The target was spore-associated protein A from Streptosporangiales, or possibly one domain of it. The binding site lay mostly on a set of strands and partly on nearby loops, where aromatic side chains mixed with polar and charged ones. The binder was a nanobody of 117 residues. All structures and outcomes described here were predictions from a structural model and remain unverified by experiment.

The target sequence was: MRSKRMTAAGAAAVTAASVLTLGAPPANAAGPCGAGYSRIDVYNIGDSFKVGSIELYYNSSNGKNCALTYGTDPGVAGWKQIIMYATDGSTVSVHDDGAYKYYAGPVYLEAKGKCLNLTGGIFSSRSYYRNVKKVHCG

The starting nanobody was: QVQLQESGGGLVQPGGSLRLSCAASGSVSSIVNSGWYRQAPGKQRELVAAIFRRGRTYYADSVKGRFTISRDNAKNTVYLQMNSLKPEDTAVYYCTAYDTLDFTEYWGQGTQVTVSS

Folding the sequences together gives this model.
């Protein structure tokens, strides 16, 4: 007498990330701006709901600021923009924009002794802007 | 301050074409994005097209392949070429410009586009 066998459920592979970096020097786990950059601020984008954020990073070794505009999590392909410039009357600005899934940038600017202005943009059925004026003066 | 003036709206038959213009005046050197919105009666305003400082463009899916946004920086003017017009394109079209000096999105007064027999 043969019993009907239920189809074995496919093995649920519990994938543990098993990569260990034992014995390596303290990793500068490269964030979105690369080694030596630490996140110093986050600014939300959106009206009633968050649709993205600006992340601001700083590297004290080289004096540079780094910024990105992130979209939603999970990512949805769409136009994103990051703009950064110093407030010293300089017209120099750094920009990135495109039809990105996750973020615009990184963009980099040295602004020692100056304040920063930032704009983050998310573009879909409407434009969402976040403006950040005169921050991190120093 | 930035002032925006639209022109080129009107009545057109289905399949026809119109070219909208948006002239910017005032303190225009810090404009980084320009665009066109539209609003049909009883509907929410929607972004139709945008052009960014680096010349890259965005289009709503409903207008891709039919509409083209462009910019003449010497004239501080943004254009929307609208081809193969459909009754669904009937709306008031608003020009916008985003200025990073004062962090303001400026809007024109709007121009009517009507696509009808």
């Amino acid at each position: 007498m043969r019993s009907k066998r239920m189809t074995a459920a496919g093995a649920a592979a519990v994938t543990a990330a098993s990569v260990l970096t034992l014995g390596a020097p303290p990793a500068n786990a490269a964030g979105p701006c690369g080694a030596g950059y630490s996140r110093i601020d986050v600014y939300n984008i959106g009206d009633s709901f968050k649709v993205g954020s600006i992340e601001l990073y700083y590297n004290s070794s080289n004096g540079k600021n780094c910024a990105l505009t992130y979209g939603t999590d999970p990512g949805v392909a769409g136009w994103k923009q990051i703009i950064m410039y110093a407030t010293d009357g300089s017209t120099v600005s750094v920009h990135d924009d495109g039809a990105y899934k996750y973020y615009a940038g990184p963009v980099y600017l040295e602004a020692k002794g100056k304040c920063l202005n930032l704009t983050g943009g998310i573009f879909s059925s409407r434009s969402y802007y976040r403006n950040v004026k005169k921050v991190h003066c120093g | 301050q930035v002032q925006l003036q639209e022109s080129g709206g009107g009545l057109v038959q289905p399949g026809g074409s119109l070219r909208l213009s948006c002239a910017a005046s005032g303190s225009v050197s810090s404009i980084v994005n320009s665009g066109w919105y539209r609003q049909a009666p009883g509907k929410q305003r929607e972004l139709v097209a945008a052009i960014f400082r680096r010349g890259r463009t965005y289009y709503a899916d409903s207008v891709k392949g039919r509409f083209t946004i462009s910019r003449d920086n010497a004239k501080n003017t943004v254009y929307l070429q609208m081809n193969s017009l459909k009754p669904e394109d009937t709306a008031v079209y608003y020009c916008t410009a985003y200025d990073t000096l004062d962090f303001t999105e400026y809007w024109g007064q709007g121009t009517q586009v009507t696509v009808s027999s």

Residues were numbered sequentially along each chain, without an antibody numbering scheme. In the starting model, the nanobody's CDR1 met the target's Gln81, Ile83 and Tyr129. CDR2 lay against Trp79, Phe123, Ser124 and the stretch from His95 to Asp97, while CDR3 reached from Tyr85 across Thr119 to Lys133. The framework residues Tyr37 and Leu47 met the target from Ser125 to Ser127. Each round made a single change to the parent, meaning the best design up to that point.

Round 1 tested F103H in CDR3, and against the parent the variant ranked far lower for predicted binding. The binder's Phe103 had packed against the target's Asn117, Asn131 and Lys133. With histidine there, the model could no longer place the nanobody with confidence. Those target residues have polar ends, but their carbon atoms can support a nonpolar ring, and the smaller, more polar imidazole probably covered them less well.

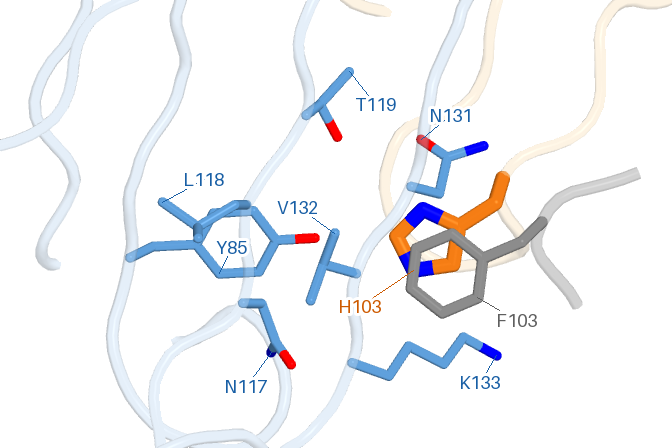
F103H is shown near the target's Asn117, Asn131 and Lys133, with the old side chain in gray, the new one in orange and target residues in blue. The close-ups each come from a single predicted structure, whose polar contacts are dashed; a bond that most other predictions lack is treated as absent in the text.

In round 2, with F52I in CDR2, modelled binding was much weaker than for the parent. The binder's Phe52 had rested against the target's Trp79, Asp97 and Phe123, and the variant had no reliable binding arrangement. Isoleucine is also hydrophobic, but it is branched where phenylalanine is flat. The inference was that this partly aromatic patch needed the particular shape of the phenyl ring as well as its nonpolar character.

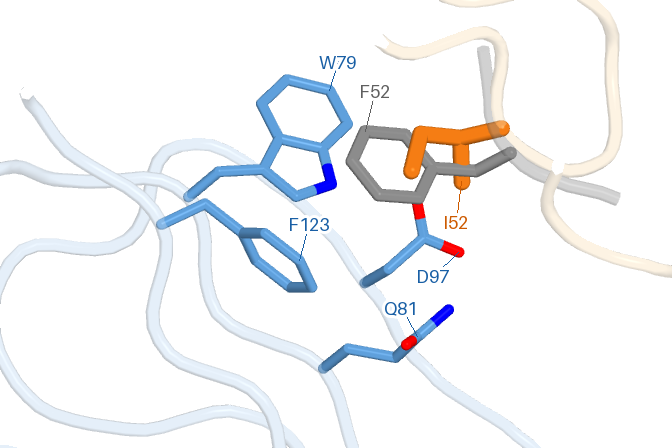
F52I is shown with the target's Trp79, Gln81, Asp97 and Phe123.

Round 3 introduced Y98R in CDR3, which was predicted to loosen the binder's hold severely. The binder's Tyr98 had hydrogen-bonded to the target's Thr119 and Asn131 while packing against Thr119 and Tyr129. The arginine variant could not be docked convincingly. Arginine can donate hydrogen bonds, but it is flexible and charged, and it probably could not reproduce a rigid ring with a hydroxyl at its tip.

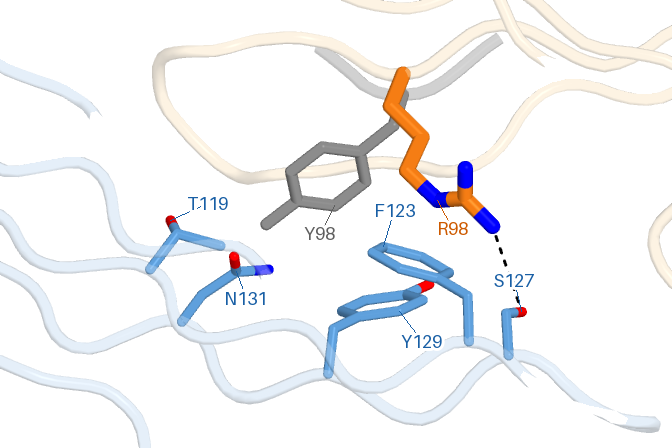
Y98R is shown with the target's Thr119, Tyr129 and Asn131.

For round 4, the model gave reason to expect that N33G in CDR1 made binding much weaker. The binder's Asn33 had formed hydrogen bonds with the target's Gln81 and Tyr129, and without it the position of the nanobody became uncertain. An amide can both donate and accept hydrogen bonds, which suits such partners. Glycine has no side chain to offer them, and this was a likely cause of the loss.

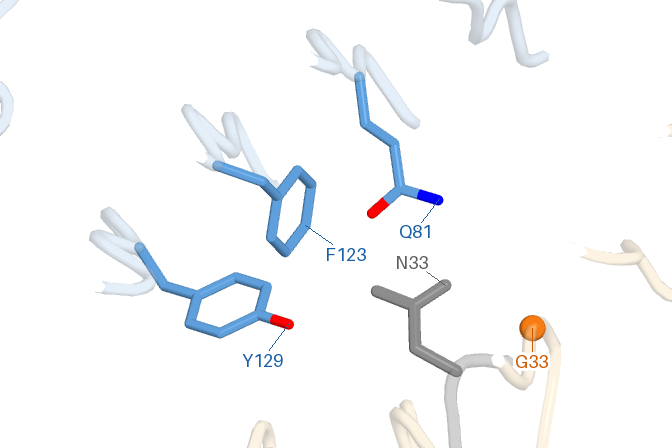
N33G is shown with the target's Gln81, Phe123 and Tyr129.

Round 5 tested T100A in CDR3, and this variant ranked above the parent for predicted binding. The binder's Thr100 had packed against the target's Tyr85 and hydrogen-bonded to it through the backbone. Alanine gave up the packing but kept the bond, which required no side chain. Meanwhile the binder's Leu101 came to rest on Tyr85, and its Arg56 gained a hydrogen bond to the target's Tyr100. The smaller residue may have let the loop settle more comfortably. T100A was carried forward in the new parent.

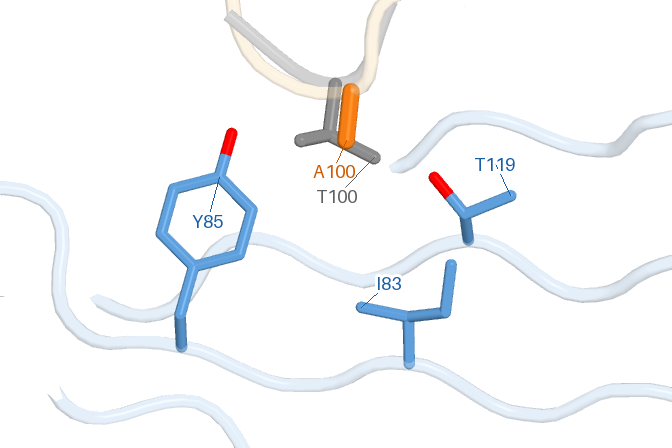
T100A is shown with the target's Ile83, Tyr85 and Thr119.

In round 6, with N33S in place, computed binding fell far below that of the parent. The parent's Asn33 still bonded to the target's Gln81 and Tyr129, whereas the serine variant yielded no trustworthy complex. Serine is polar, but it is shorter than asparagine and carries only a hydroxyl. Together with the glycine result, this suggested that the reach and geometry of the amide mattered.

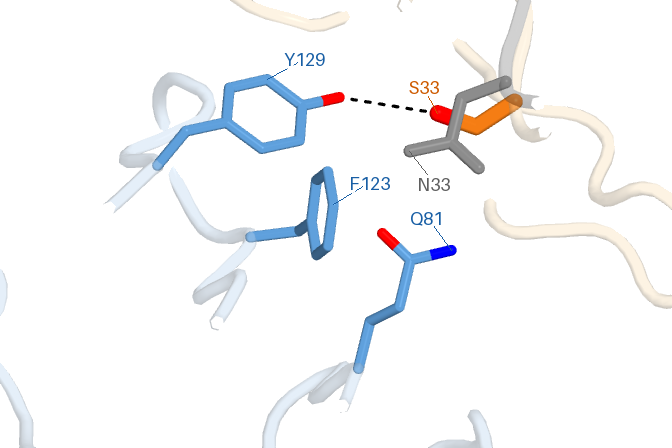
N33S is shown with the target's Gln81, Phe123 and Tyr129.

Round 7 introduced L101F in CDR3, which was predicted to tighten the binder's hold. Both the old leucine and the new phenylalanine packed against the target's Tyr85, but a broad nonpolar ring plausibly made the better partner for a tyrosine. In CDR2, the binder's Arg53 also gained a hydrogen bond to the target's Ser93, and its Arg54 a salt bridge to Asp97, although their contribution was unclear. L101F joined T100A in the parent.

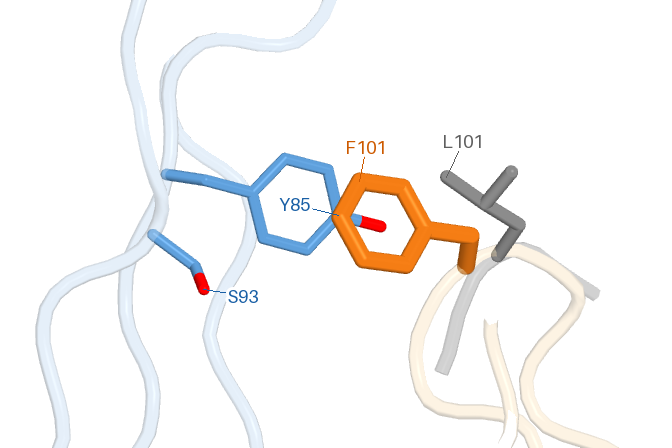
L101F is shown with the target's Tyr85 and Ser93.

For round 8, there was reason to expect from the model that F101H made binding much weaker. Histidine still lay against the target's Tyr85, as phenylalanine had. Elsewhere, the binder's Arg53 lost its hydrogen bond to the target's Ser93, and Arg56 lost its bond to the target's Tyr100. Since both leucine and phenylalanine had fared better here, the position appeared to favor a hydrophobic side chain. A polar ring could touch the same residue while gaining less from being buried.

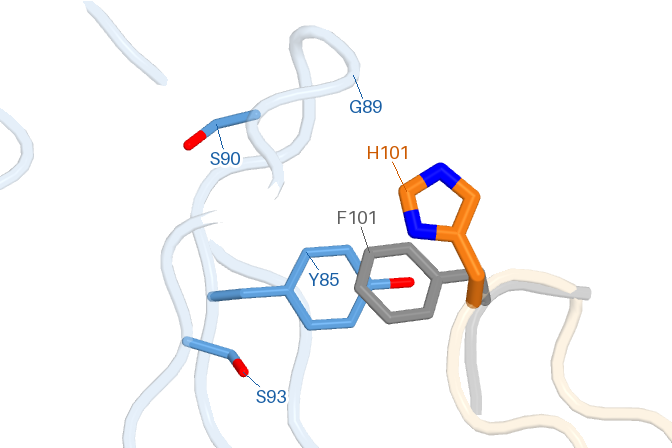
F101H is shown with the target's Tyr85, Ser90 and Ser93.

Round 9 tested F52Y, and the variant ranked far beneath the parent for predicted binding. In this parent, the binder's Phe52 touched the target's Gln81 as well as Trp79, Asp97 and Phe123. Tyrosine added only a hydroxyl, yet the model found no dependable placement for the nanobody. The added group may have lacked room, or been buried without a suitable hydrogen-bonding partner.

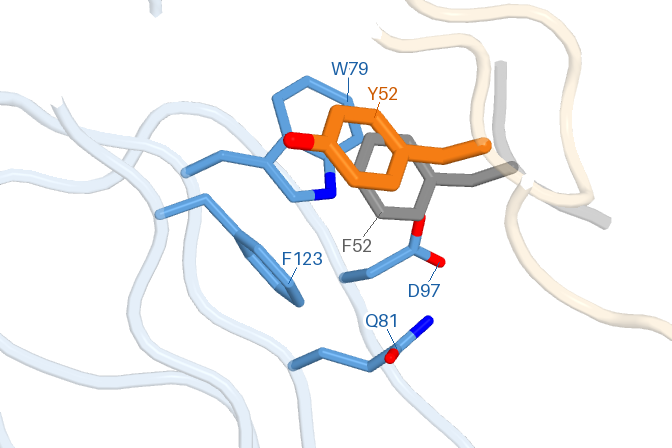
F52Y is shown with the target's Trp79, Gln81, Asp97 and Phe123.

In round 10, with N33Y in place, modelled binding was far weaker than for the parent. The binder's Asn33 had linked the target's Gln81 and Tyr129, and with tyrosine no clear binding mode emerged. The bulky ring would probably have carried its hydroxyl beyond those partners. Side chains both smaller and larger than asparagine had now fared badly, pointing to a closely fitted polar site.

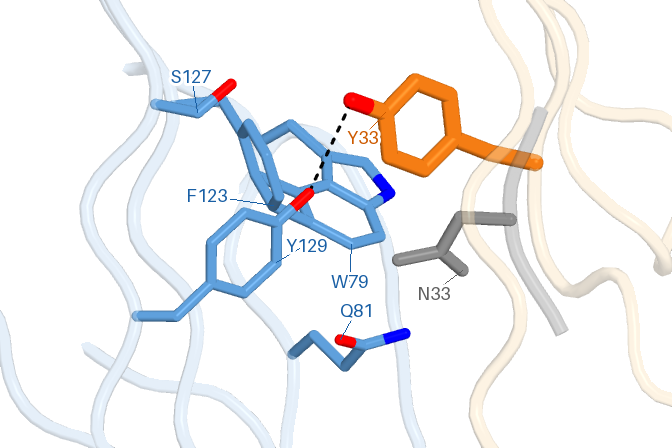
N33Y is shown with the target's Trp79, Gln81, Phe123 and Tyr129.

Round 11 introduced F52H, which was expected to loosen the binder's hold greatly. The packing of the binder's Phe52 against the target's Trp79, Gln81, Asp97 and Phe123 gave way to an uncertain complex. Histidine kept a flat ring, but a smaller and more polar one. Read alongside isoleucine and tyrosine, it suggested that this patch selected for size, shape and nonpolar character together.

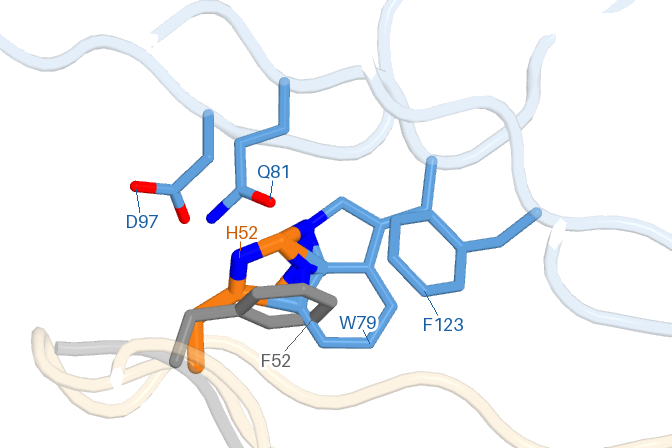
F52H is shown with the target's Trp79, Gln81, Asp97 and Phe123.

For round 12, the model suggested that R54K in CDR2 made binding neither appreciably stronger nor weaker. The binder's Arg54 had packed against the target's His95 and formed salt bridges with Asp96 and Asp97. Lysine kept the positive charge but only grazed His95, and the bridges disappeared. They evidently contributed little, perhaps because charges near water are about as well satisfied by solvent as by each other. The parent kept its arginine.

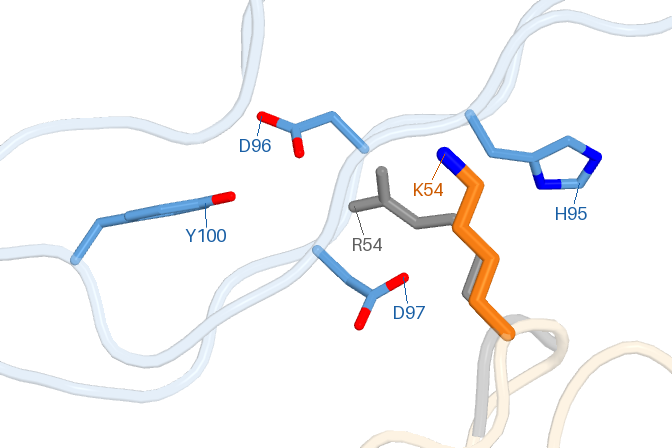
R54K is shown with the target's His95, Asp96 and Asp97.

Round 13 returned to F103H, now in the design carrying T100A and L101F, and the variant ranked far below the parent for predicted binding. The binder's Phe103 had still been lying against the target's Asn117, Asn131 and Lys133, and histidine again left the placement of the nanobody in doubt. The nearby gains in CDR3 had apparently not reduced the need for this nonpolar ring.

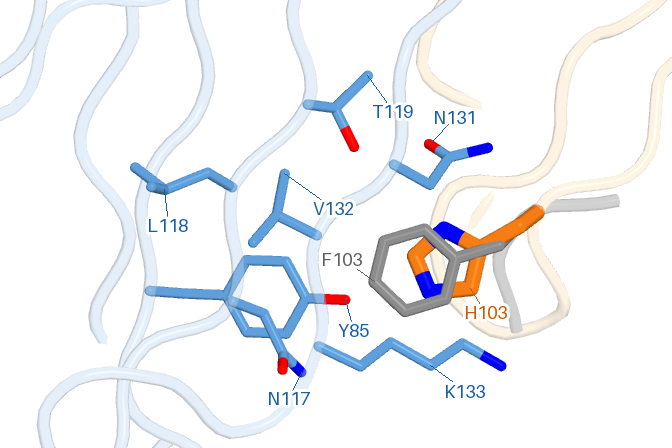
F103H is shown with the target's Asn117, Asn131 and Lys133.

In round 14, with Y98I in place, computed binding was much weaker than for the parent. The variant produced no credible complex. Isoleucine could not supply the hydrogen bonds from the binder's Tyr98 to the target's Thr119 and Asn131, and it offered less surface for packing against Tyr129. Neither a charged nor a purely hydrophobic replacement had served, so tyrosine's combination of ring and hydroxyl was probably what suited the site.

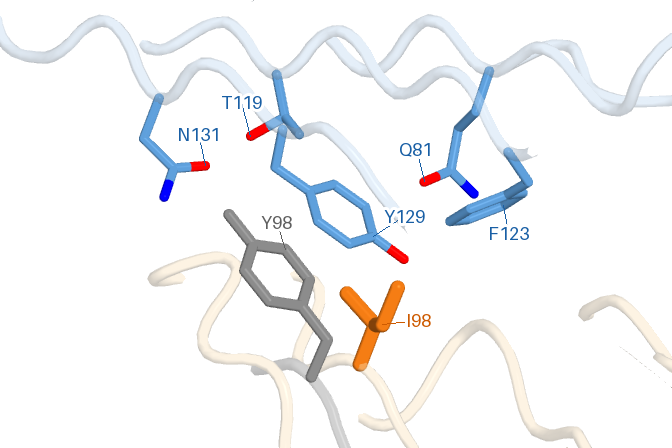
Y98I is shown with the target's Thr119, Tyr129 and Asn131.

Round 15 introduced R56H in CDR2, and the binder's hold was predicted to stay about the same. The binder's Arg56 had packed against the target's Trp79 and hydrogen-bonded to Tyr100 and the Asp97 backbone, but it also sat near the like charge of the target's Arg2. Histidine kept the Trp79 contact and the backbone bond, added packing and hydrogen bonding with Asp97, and lost both the Tyr100 bond and the charge conflict. The binder's Phe101 also reached the target's Thr91. Gains and losses seemed to cancel, and the change was not retained.

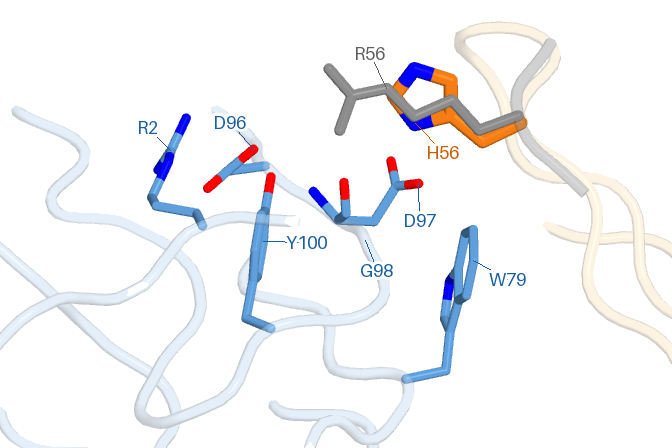
R56H is shown with the target's Arg2, Trp79, Asp97 and Tyr100.

For round 16, the model gave grounds to expect that V32F in CDR1 made binding much stronger. The binder's Val32 had touched only the target's Ile83, whereas phenylalanine spanned Ile83 and His95. The binder's Ala100 now also packed against Ile83, and Phe101 against the target's Thr91. The larger ring probably filled space that valine had left open. The gain came despite the loss of the binder's Arg53 bond to Ser93 and its Arg54 bridge to Asp97, suggesting that packing mattered more here than those polar links. V32F entered the parent.

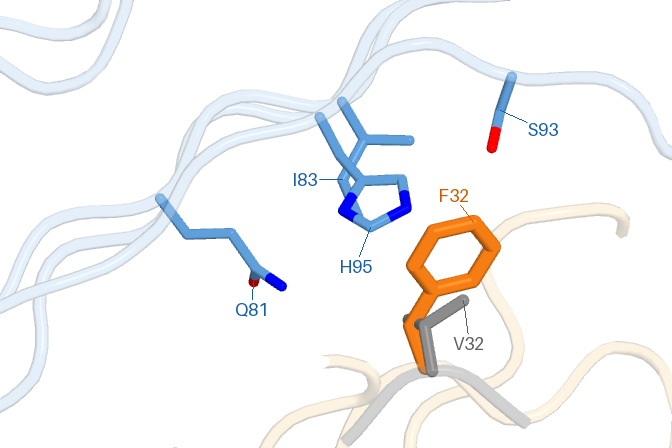
V32F is shown with the target's Ile83, Ser93 and His95.

Round 17 tested R54G, and the variant ranked about level with the parent for predicted binding. The binder's Arg54 had packed against the target's His95 and paired with Asp96, while glycine made no lasting contact with the target. The binder's Arg56 took up a salt bridge with Asp96, which may have compensated. As with lysine, the arginine at position 54 appeared dispensable, but removing it brought no advantage and the parent stood.

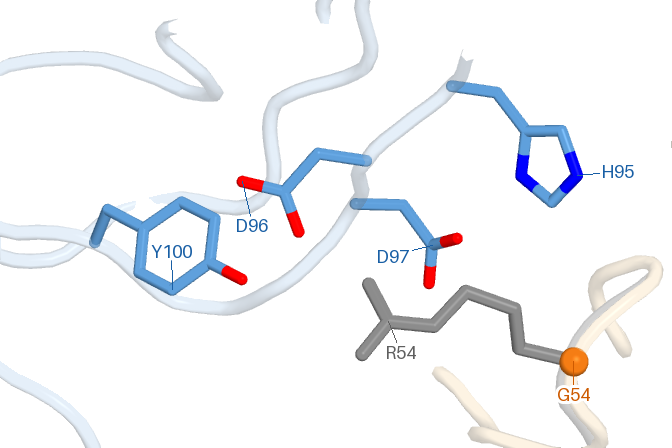
R54G is shown with the target's His95, Asp96 and Asp97.

The best design overall came from round 16 and carried V32F, T100A and L101F. It was predicted to bind far better than the starting nanobody, and its interface was modelled with confidence.

Its sequence was: QVQLQESGGGLVQPGGSLRLSCAASGSVSSIFNSGWYRQAPGKQRELVAAIFRRGRTYYADSVKGRFTISRDNAKNTVYLQMNSLKPEDTAVYYCTAYDAFDFTEYWGQGTQVTVSS

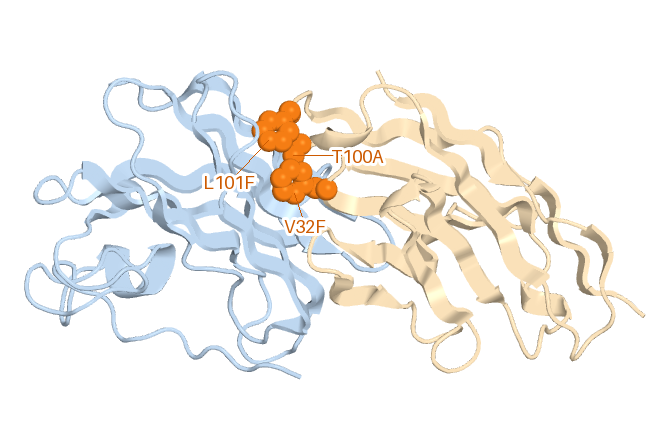
The whole final complex is shown with the target in pale blue, the binder in pale orange and the side chains that differ from the start as orange spheres.

Taken together, the predictions favored a binder that covered this site with well-fitted rings and precisely placed hydrogen bonds. They favored phenylalanine at binder position 52 against the target's Trp79 and Phe123, and at 103 against Asn117, Asn131 and Lys133. They also favored asparagine at 33 for the target's Gln81 and Tyr129, and tyrosine at 98 for Thr119, Tyr129 and Asn131. Every replacement tried at these positions was heavily penalized.

The predicted gains lay around the target's Ile83, Tyr85 and His95, with phenylalanine at binder positions 32 and 101 and a small alanine at 100 that preserved the backbone bond to Tyr85. Position 54 tolerated lysine or glycine and position 56 tolerated histidine, so charge pairing with the target's Asp96 and Asp97 seemed secondary. The binder's Tyr37, Leu47 and Tyr58 met the target from Phe123 to Ser127 but were never varied. The model argued against exchanging the interface phenylalanines for polar rings, altering the amide at 33, or giving up the tyrosine at 98.